A binder to this site on a DAD domain-containing protein from Clostridia faced a mixed chemical problem. The surface was mostly helical, with aromatic rings lying among basic and acidic side chains, so an antibody had to cover the rings without burying charges unpartnered.

The target sequence was: MIYPDFYPFYATQGSPGFYNEEREQEKEFDLMRSYYPDTARRIQEKAEAQCQLLDYEGSRLYDEYPDRFMLYHICHQVKGQMEGDTSVQEIPGGFLDDLIEVLVYQEISRRRCRRRRCRKCFRTEY

The starting antibody Fv was: VH: QVQLVQSGAEVKKPGASVKVSCKASGYTFSDGVINWVRQATGQGLEWMGWMNLKSGSTGYAQKFQGRVTMTRNTSISTAYMELSSLRSEDTAVYYCAREPGTLYLFYFGLMEVWGQGTTVTVSS VL: QSVLTQPPSVSAAPGQKVTISCSGSSSIIGSDALYWYQQLPGTAPKLLIYSGNERNSGIPDRFSGSKSGTSATLGITGLQTGDEADYYCGTLDIIDNPNFVFGGGTKLTVL

Modelled complex:
Amino acid sequence: MIYPDFYPFYATQGSPGFYNEEREQEKEFDLMRSYYPDTARRIQEKAEAQCQLLDYEGSRLYDEYPDRFMLYHICHQVKGQMEGDTSVQEIPGGFLDDLIEVLVYQEISRRRCRRRRCRKCFRTEY
Amino acid sequence: QVQLVQSGAEVKKPGASVKVSCKASGYTFSDGVINWVRQATGQGLEWMGWMNLKSGSTGYAQKFQGRVTMTRNTSISTAYMELSSLRSEDTAVYYCAREPGTLYLFYFGLMEVWGQGTTVTVSS
Amino acid sequence: QSVLTQPPSVSAAPGQKVTISCSGSSSIIGSDALYWYQQLPGTAPKLLIYSGNERNSGIPDRFSGSKSGTSATLGITGLQTGDEADYYCGTLDIIDNPNFVFGGGTKLTVL
Repeated sequence: MIYPDFYPFYATQGSPGFYNEEREQEKEFDLMRSYYPDTARRIQEKAEAQCQLLDYEGSRLYDEYPDRFMLYHICHQVKGQMEGDTSVQEIPGGFLDDLIEVLVYQEISRRRCRRRRCRKCFRTEY
Repeated sequence: QVQLVQSGAEVKKPGASVKVSCKASGYTFSDGVINWVRQATGQGLEWMGWMNLKSGSTGYAQKFQGRVTMTRNTSISTAYMELSSLRSEDTAVYYCAREPGTLYLFYFGLMEVWGQGTTVTVSS
Repeated sequence: QSVLTQPPSVSAAPGQKVTISCSGSSSIIGSDALYWYQQLPGTAPKLLIYSGNERNSGIPDRFSGSKSGTSATLGITGLQTGDEADYYCGTLDIIDNPNFVFGGGTKLTVL
């Protein structure tokens, strides 16, 4: 059995450094997400779905300073989608709010960082 | 002990601008959010906008977009609200109000500490 | 124009109970960011209730809040003459016109 990520650089069909770095980062996040406690994993799924609705070119998600109303809307939607979930009913309300906010912020940051690296890699070639 | 002390009363003519200051004491100024709220005589409260004191980012109520500018000078622990193109309808008491020391999205608008208010009169 | 509706005034005798309503759409009233402010004559507003039902530090337990559906309610028991004030509800409006909004205010008279 060979290691999963062993590839000759030309087998990646192009700019192997950029594709491998992004691919490794996605795999690393997927690995860490697989260790999330059940409540955090469910919140992460809702955060990803809500952020996906806003993940397009020119979206306010990518403004230099993301709009506070937009951030509130995303967190509010995630919290509403956790309604009735028995795994969160034993969590103190203030802690649940904090957990939702952190996971939403981290998901937004992850998406913003991916787009910035693509732009940064293009600029740093110079 | 947190306090917000605002600048004194202003009398302005229509078309002018006014800049109200709000000086904080009692804790780190750069942590949190400042809101600005106004109240015309005998009227209710009207939210104007907020500013993140750390980043300087702002959000303005749509009614004031284009006329209001919120800034801060962290070295003297002071926030500012400037309203341009004044009209007689802008005659009001202007308050600054601080949210708790961090940005709490689920507590947007939790205005825990208020300044004493600044009366701005716009008359010919 | 206010998206939150409050009665313009209410009154009751000292020692009695009064309630002040704040009505709006279910999306507005359902906000986690729902507040009650007290404004004594000639002073700045003071936060009484946050999250619709949580008392701010130092607020006596004779002040209470609740919300459901399209309505939020501030309750005051054991009325005192010092409770004469204007009372405002406030919340986020995140639908078509993102804004923090106040109700029109309710003047409480203690007779």

All structures and binding effects described here were computed, not measured. Numbering runs sequentially along each chain; antibody residues carry VH or VL, and unprefixed residues belong to the target. Each round was compared with the baseline, the best design up to that point.

Round 1 combined VL G30Q/L92T. VL G30 in CDR-H1's light-chain counterpart, CDR-L1, only grazed H76, while VL L92 in CDR-L3 lay against F69 and Y72. The pair was predicted to weaken binding and was dropped. The new side chains could not be placed reliably, so neither edit could be singled out as the cause.

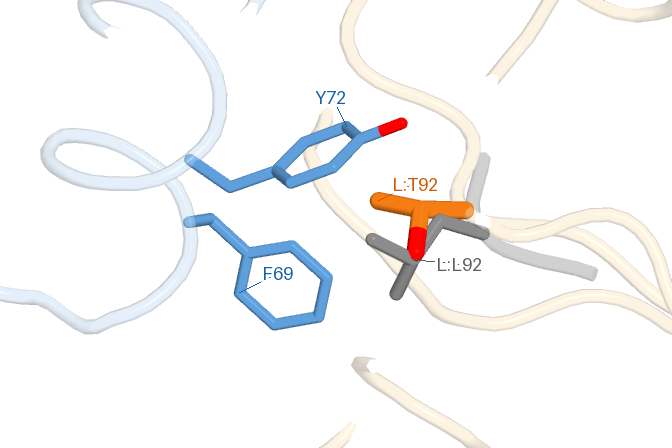
VL L92T is shown beside F69 and Y72, with the old side chain in gray, the new one in orange and target residues in blue. These views use one predicted model apiece and draw its polar contacts as dashes; the description keeps to bonds found in a majority of the models.

Round 2 made VH L105V in CDR-H3, where the leucine contacted L71, Y72, E101 and Y105. Predicted binding was essentially unchanged, and leucine stayed. Valine traded Y105 for C75, and neighbouring VH Y104 picked up E101, so gains and losses may have cancelled.

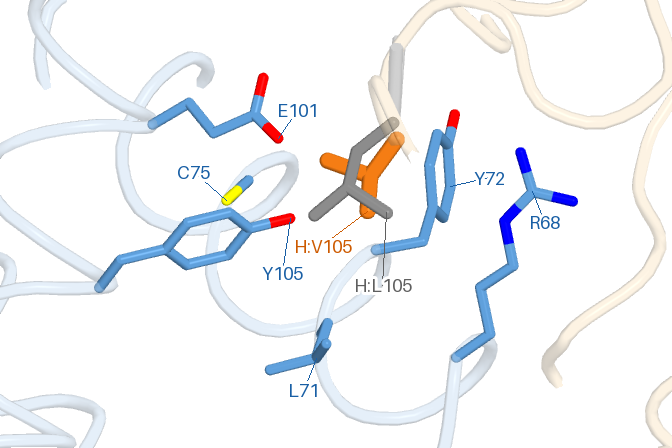
VH L105V is shown with R68, L71, Y72, C75, E101 and Y105.

Round 3 tried VH L105I, replacing the same leucine against L71, Y72, E101 and Y105. Predicted affinity rose, and the edit entered the baseline. Like valine, isoleucine exchanged Y105 for C75, but it also made a backbone hydrogen bond to E101; meanwhile VH F106 lost I100. Since valine had been neutral, beta-branching and the C75 contact were not enough alone. Isoleucine's extra carbon may have seated the loop better for that hydrogen bond.

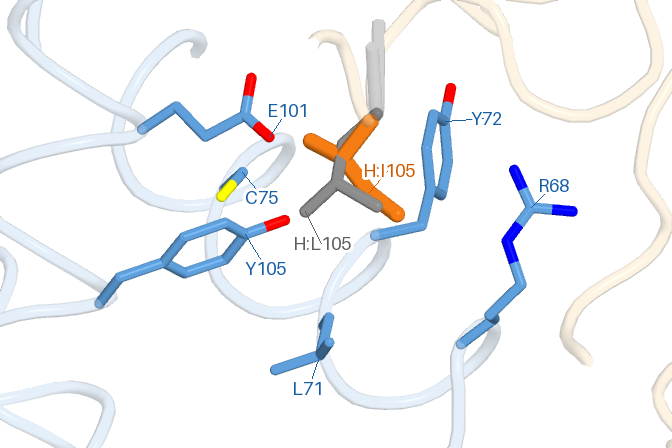
VH L105I is shown with R68, L71, Y72, C75, E101 and Y105.

Next door, round 4 introduced VH F106M where the phenyl ring rested on C75, K79 and D97. It came out behind in the prediction and was discarded. Methionine reached the same residues, and VH I105 added R68, so the contacts did not explain the loss. A rigid, flat ring may have covered this patch better than a flexible chain.

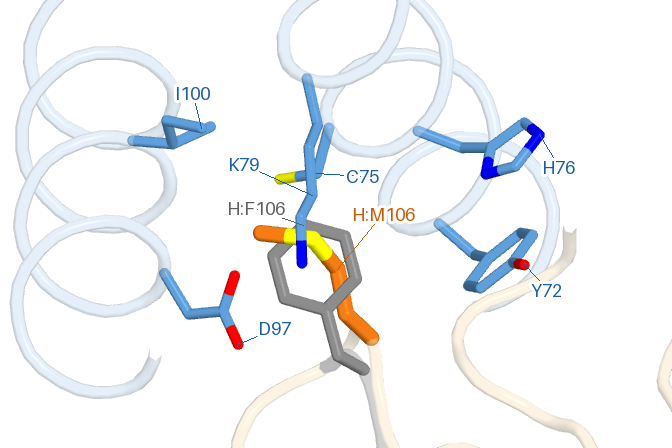
VH F106M appears among Y72, C75, H76, K79, D97 and I100.

In round 5, VL L92I altered the leucine lying against F69 and Y72. The edit was predicted to be neutral and was not adopted. Isoleucine kept both rings in contact, suggesting that they accepted either shape of a hydrophobic side chain this size.

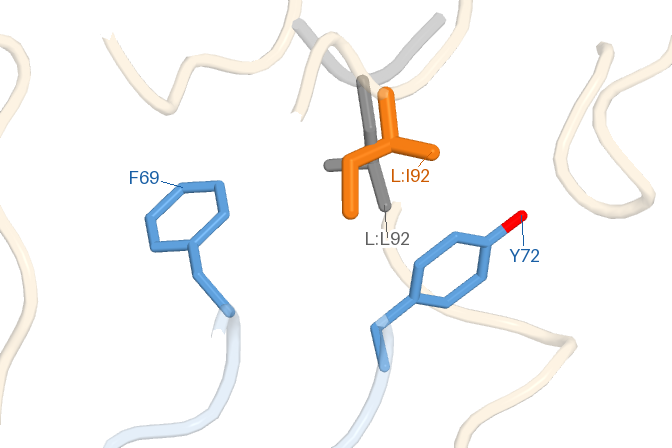
VL L92I is drawn beside F69 and Y72.

Round 6 paired VH V33Y/S57N. VH V33 in CDR-H1 had touched R68, and VH S57 in CDR-H2 had touched Y65, on a target loop. Predicted binding improved, and both edits were carried forward. Each new residue kept its predecessor's partner, and VH F106 gained H76. Tyrosine could have offered the arginine a broad aromatic face, and asparagine could have covered more of Y65, but their contributions were not separated.

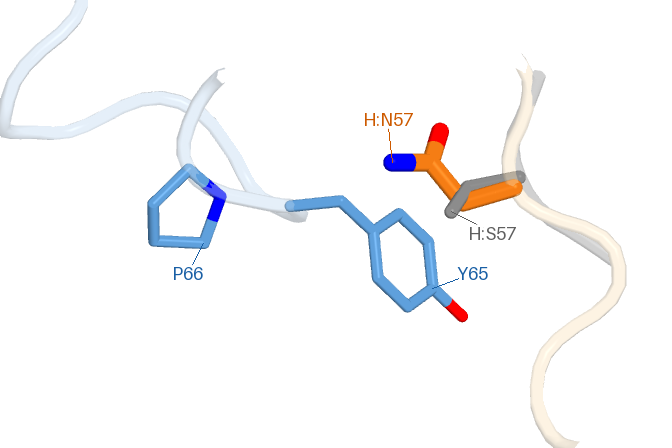
VH S57N is shown with Y65 and P66.

Round 7 made VH Y104S in CDR-H3, replacing a tyrosine that leaned on D97 and hydrogen-bonded to it. The edit was predicted to strengthen binding and joined the baseline. Serine merely brushed D97, D98 and E101, while VH F106 lost H76 and VH F108 lost Y72, so the contacts offered no explanation. Possibly, holding a bulky ring against this acidic patch had cost more in displaced water or strain than the hydrogen bond repaid.

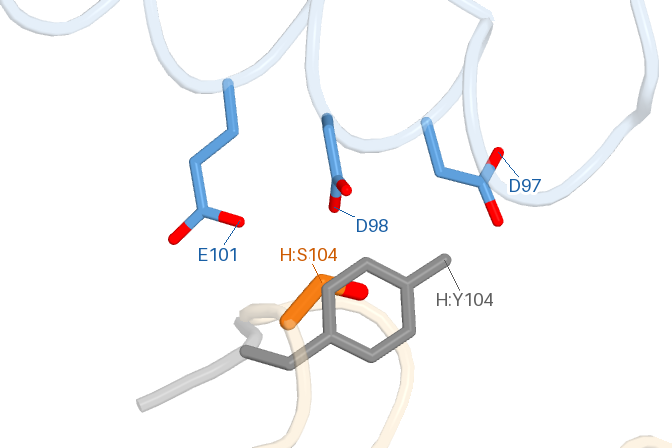
VH Y104S appears next to D97, D98 and E101.

In round 8, VL I94G replaced a CDR-L3 isoleucine that sat against F69, Y72 and H73. Predicted affinity fell, so isoleucine was retained. Glycine made no lasting contact with the target. It probably left the aromatic cluster partly uncovered, and may also have loosened the loop.

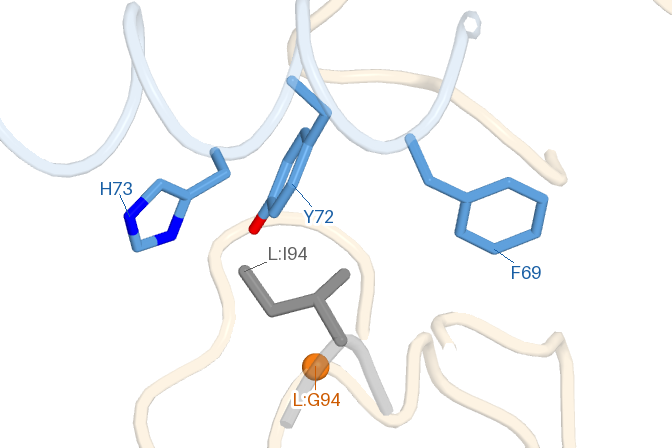
VL I94G is drawn with F69, Y72 and H73.

Round 9 tested VL D32N in CDR-L1. The aspartate lay against K79 in a salt bridge, hydrogen-bonded to H76, and made a backbone hydrogen bond to Y72. Predicted binding stayed about level, and the baseline stood. Asparagine kept only the backbone bond, while VH F108 regained Y72. Either the side-chain interactions were worth little once competition from water was counted, or the recovered packing offset them.

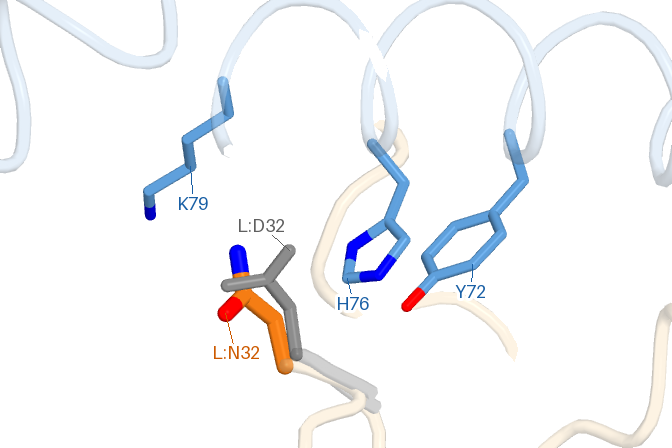
VL D32N is shown beside Y72, H76 and K79.

Round 10 brought VH S55T to a CDR-H2 serine that had no consistent target contact in the baseline. It came out even in the prediction and was left aside. Threonine reached Y65, but this small addition apparently contributed little.

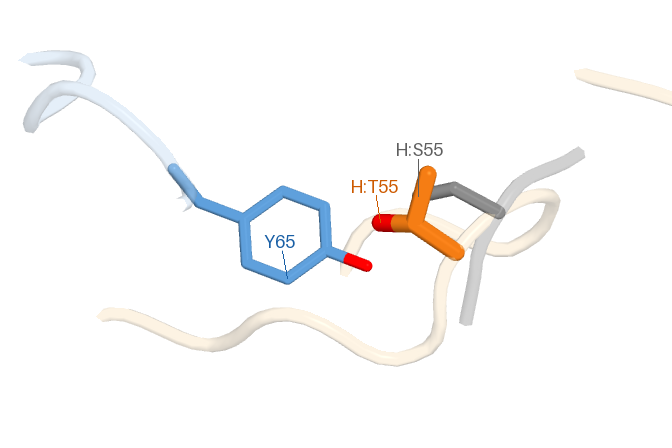
VH S55T appears with Y65.

Round 11 returned with VL G30S to the glycine that grazed H76. Predicted affinity hardly moved, and glycine remained. Serine also just skimmed H76, consistent with a peripheral position that had room for a small side chain. That did not settle whether the larger glutamine of round 1 had been tolerated.

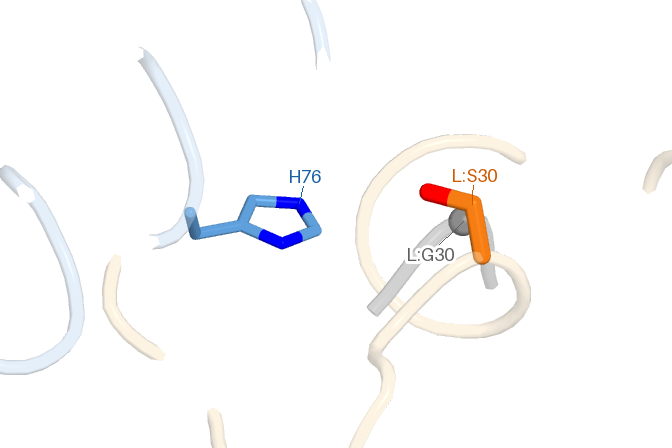
VL G30S is drawn near H76.

In round 12, VL F100L changed a CDR-L3 ring that made only glancing contact with F69. The edit was predicted to be neutral and was not kept. Leucine was similarly marginal, and VL L92 lost its contact with F69. The ring at VL 100 therefore seemed to add little directly.

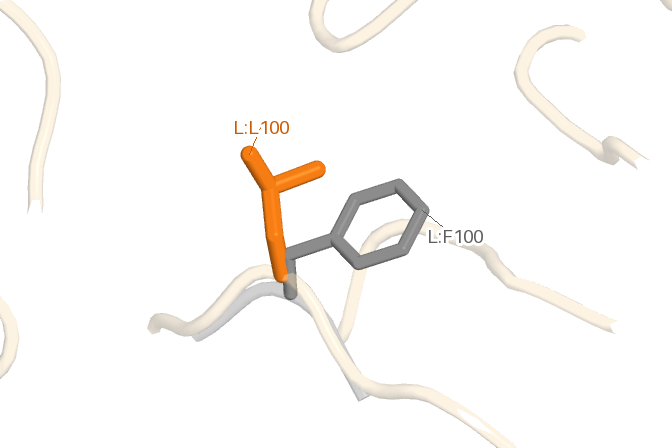
VL F100L is shown with no target residue close enough to be drawn.

Round 13 made VH E99D, shortening the CDR-H3 glutamate that formed a salt bridge with R68. Predicted binding was greatly reduced, and glutamate stayed. Aspartate still made the bridge, but its surroundings rearranged: VH W47 lost F69, VH W50 lost R68, and VH N57 lost Y65. New hydrogen bonds from VH Y33 to D67 and VH S104 to E101, plus contact between VH K54 and Y65, did not compensate. Reaching the arginine with one methylene fewer probably pulled the interface out of register.

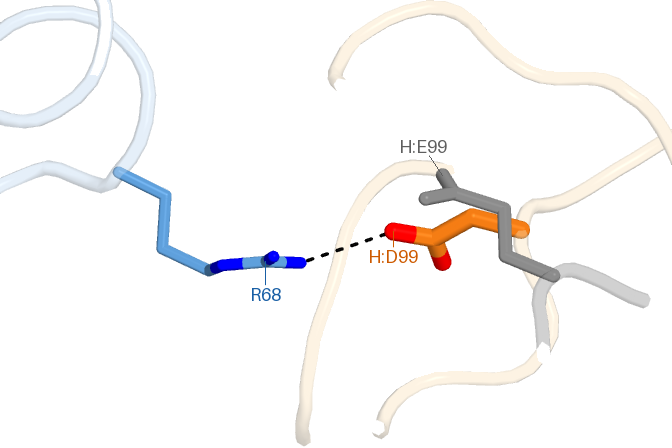
VH E99D is shown with R68.

Round 14 combined VL S31I/N99G. VL S31 in CDR-L1 hydrogen-bonded to Y72, and VL N99 in CDR-L3 lightly touched F69. Together the edits were predicted to be deleterious, and neither was kept. Isoleucine lay against Y72 and H76 without the hydrogen bond, glycine remained marginal to F69, and both VH W47 and VL L92 lost F69. The missing hydroxyl or a more flexible CDR-L3 could have been responsible, and the pairing left that open.

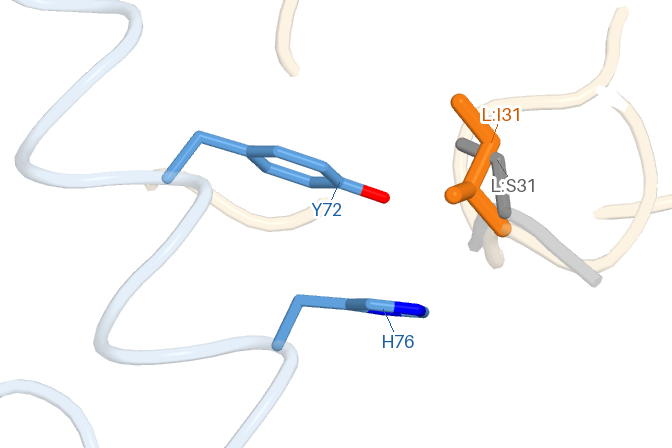
VL S31I appears beside Y72 and H76.

Round 15 tried VH F108L in CDR-H3, where the ring contacted R68 and F69. Predicted binding was about the same, leaving the baseline as it was. Leucine held R68 but not F69, and VL D32 no longer pressed against K79. The other residues surrounding F69 may have made this ring dispensable.

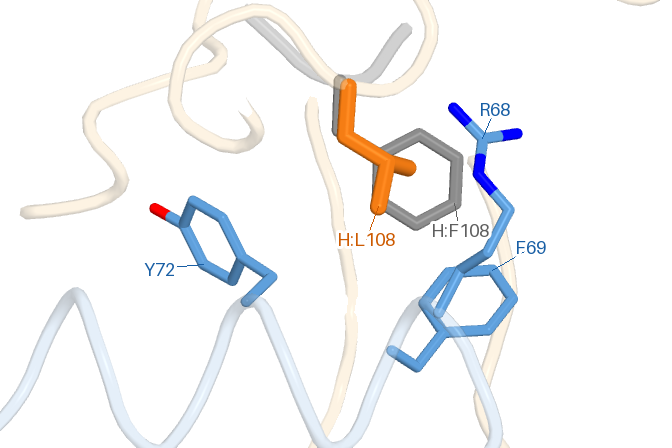
VH F108L is drawn with R68, F69 and Y72.

The best design overall was the baseline set in round 7, carrying VH V33Y/S57N/Y104S/L105I with VL unchanged. It came out far ahead of the start in the prediction, and its interface was modelled with confidence.

Its sequence was: VH: QVQLVQSGAEVKKPGASVKVSCKASGYTFSDGYINWVRQATGQGLEWMGWMNLKSGNTGYAQKFQGRVTMTRNTSISTAYMELSSLRSEDTAVYYCAREPGTLSIFYFGLMEVWGQGTTVTVSS VL: QSVLTQPPSVSAAPGQKVTISCSGSSSIIGSDALYWYQQLPGTAPKLLIYSGNERNSGIPDRFSGSKSGTSATLGITGLQTGDEADYYCGTLDIIDNPNFVFGGGTKLTVL

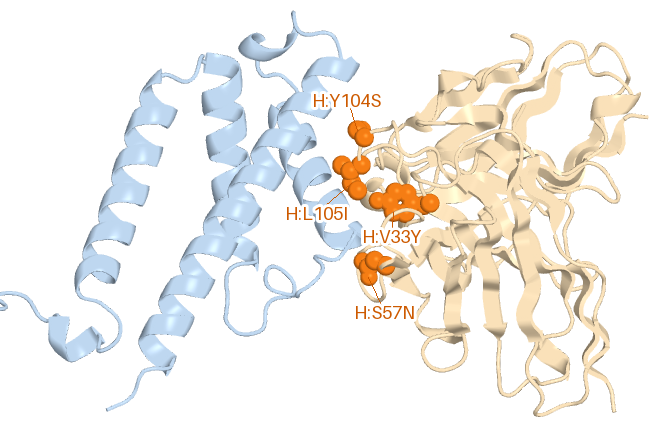
The whole final complex is shown with the target in pale blue, the binder in pale orange and the side chains that differ from the start as orange spheres.

Taken together, the predictions favored a binder that met R68 with an acid of glutamate's reach at VH 99, with VH Y33 and VH W50 also against the arginine and VH N57 on Y65; VH Y33 and VH N57 were supported only as a pair. They favored hydrophobic cover over F69, Y72 and H73, supplied by VL I94 together with VL L92, VL P98 and VH W47. In CDR-H3, they preferred isoleucine at VH 105 against L71, Y72, C75 and E101, phenylalanine at VH 106 across C75, K79 and D97, and a small serine over tyrosine at VH 104 beside the acidic patch.

Conservative edits at VH 55 and 108 and at VL 30, 32, 92 and 100 made little predicted difference, even when they removed the K79 salt bridge. The predictions argued against stripping the side chain from VL I94, putting methionine at VH 106, the pairs VL G30Q/L92T and VL S31I/N99G, and above all shortening the acid that reached R68.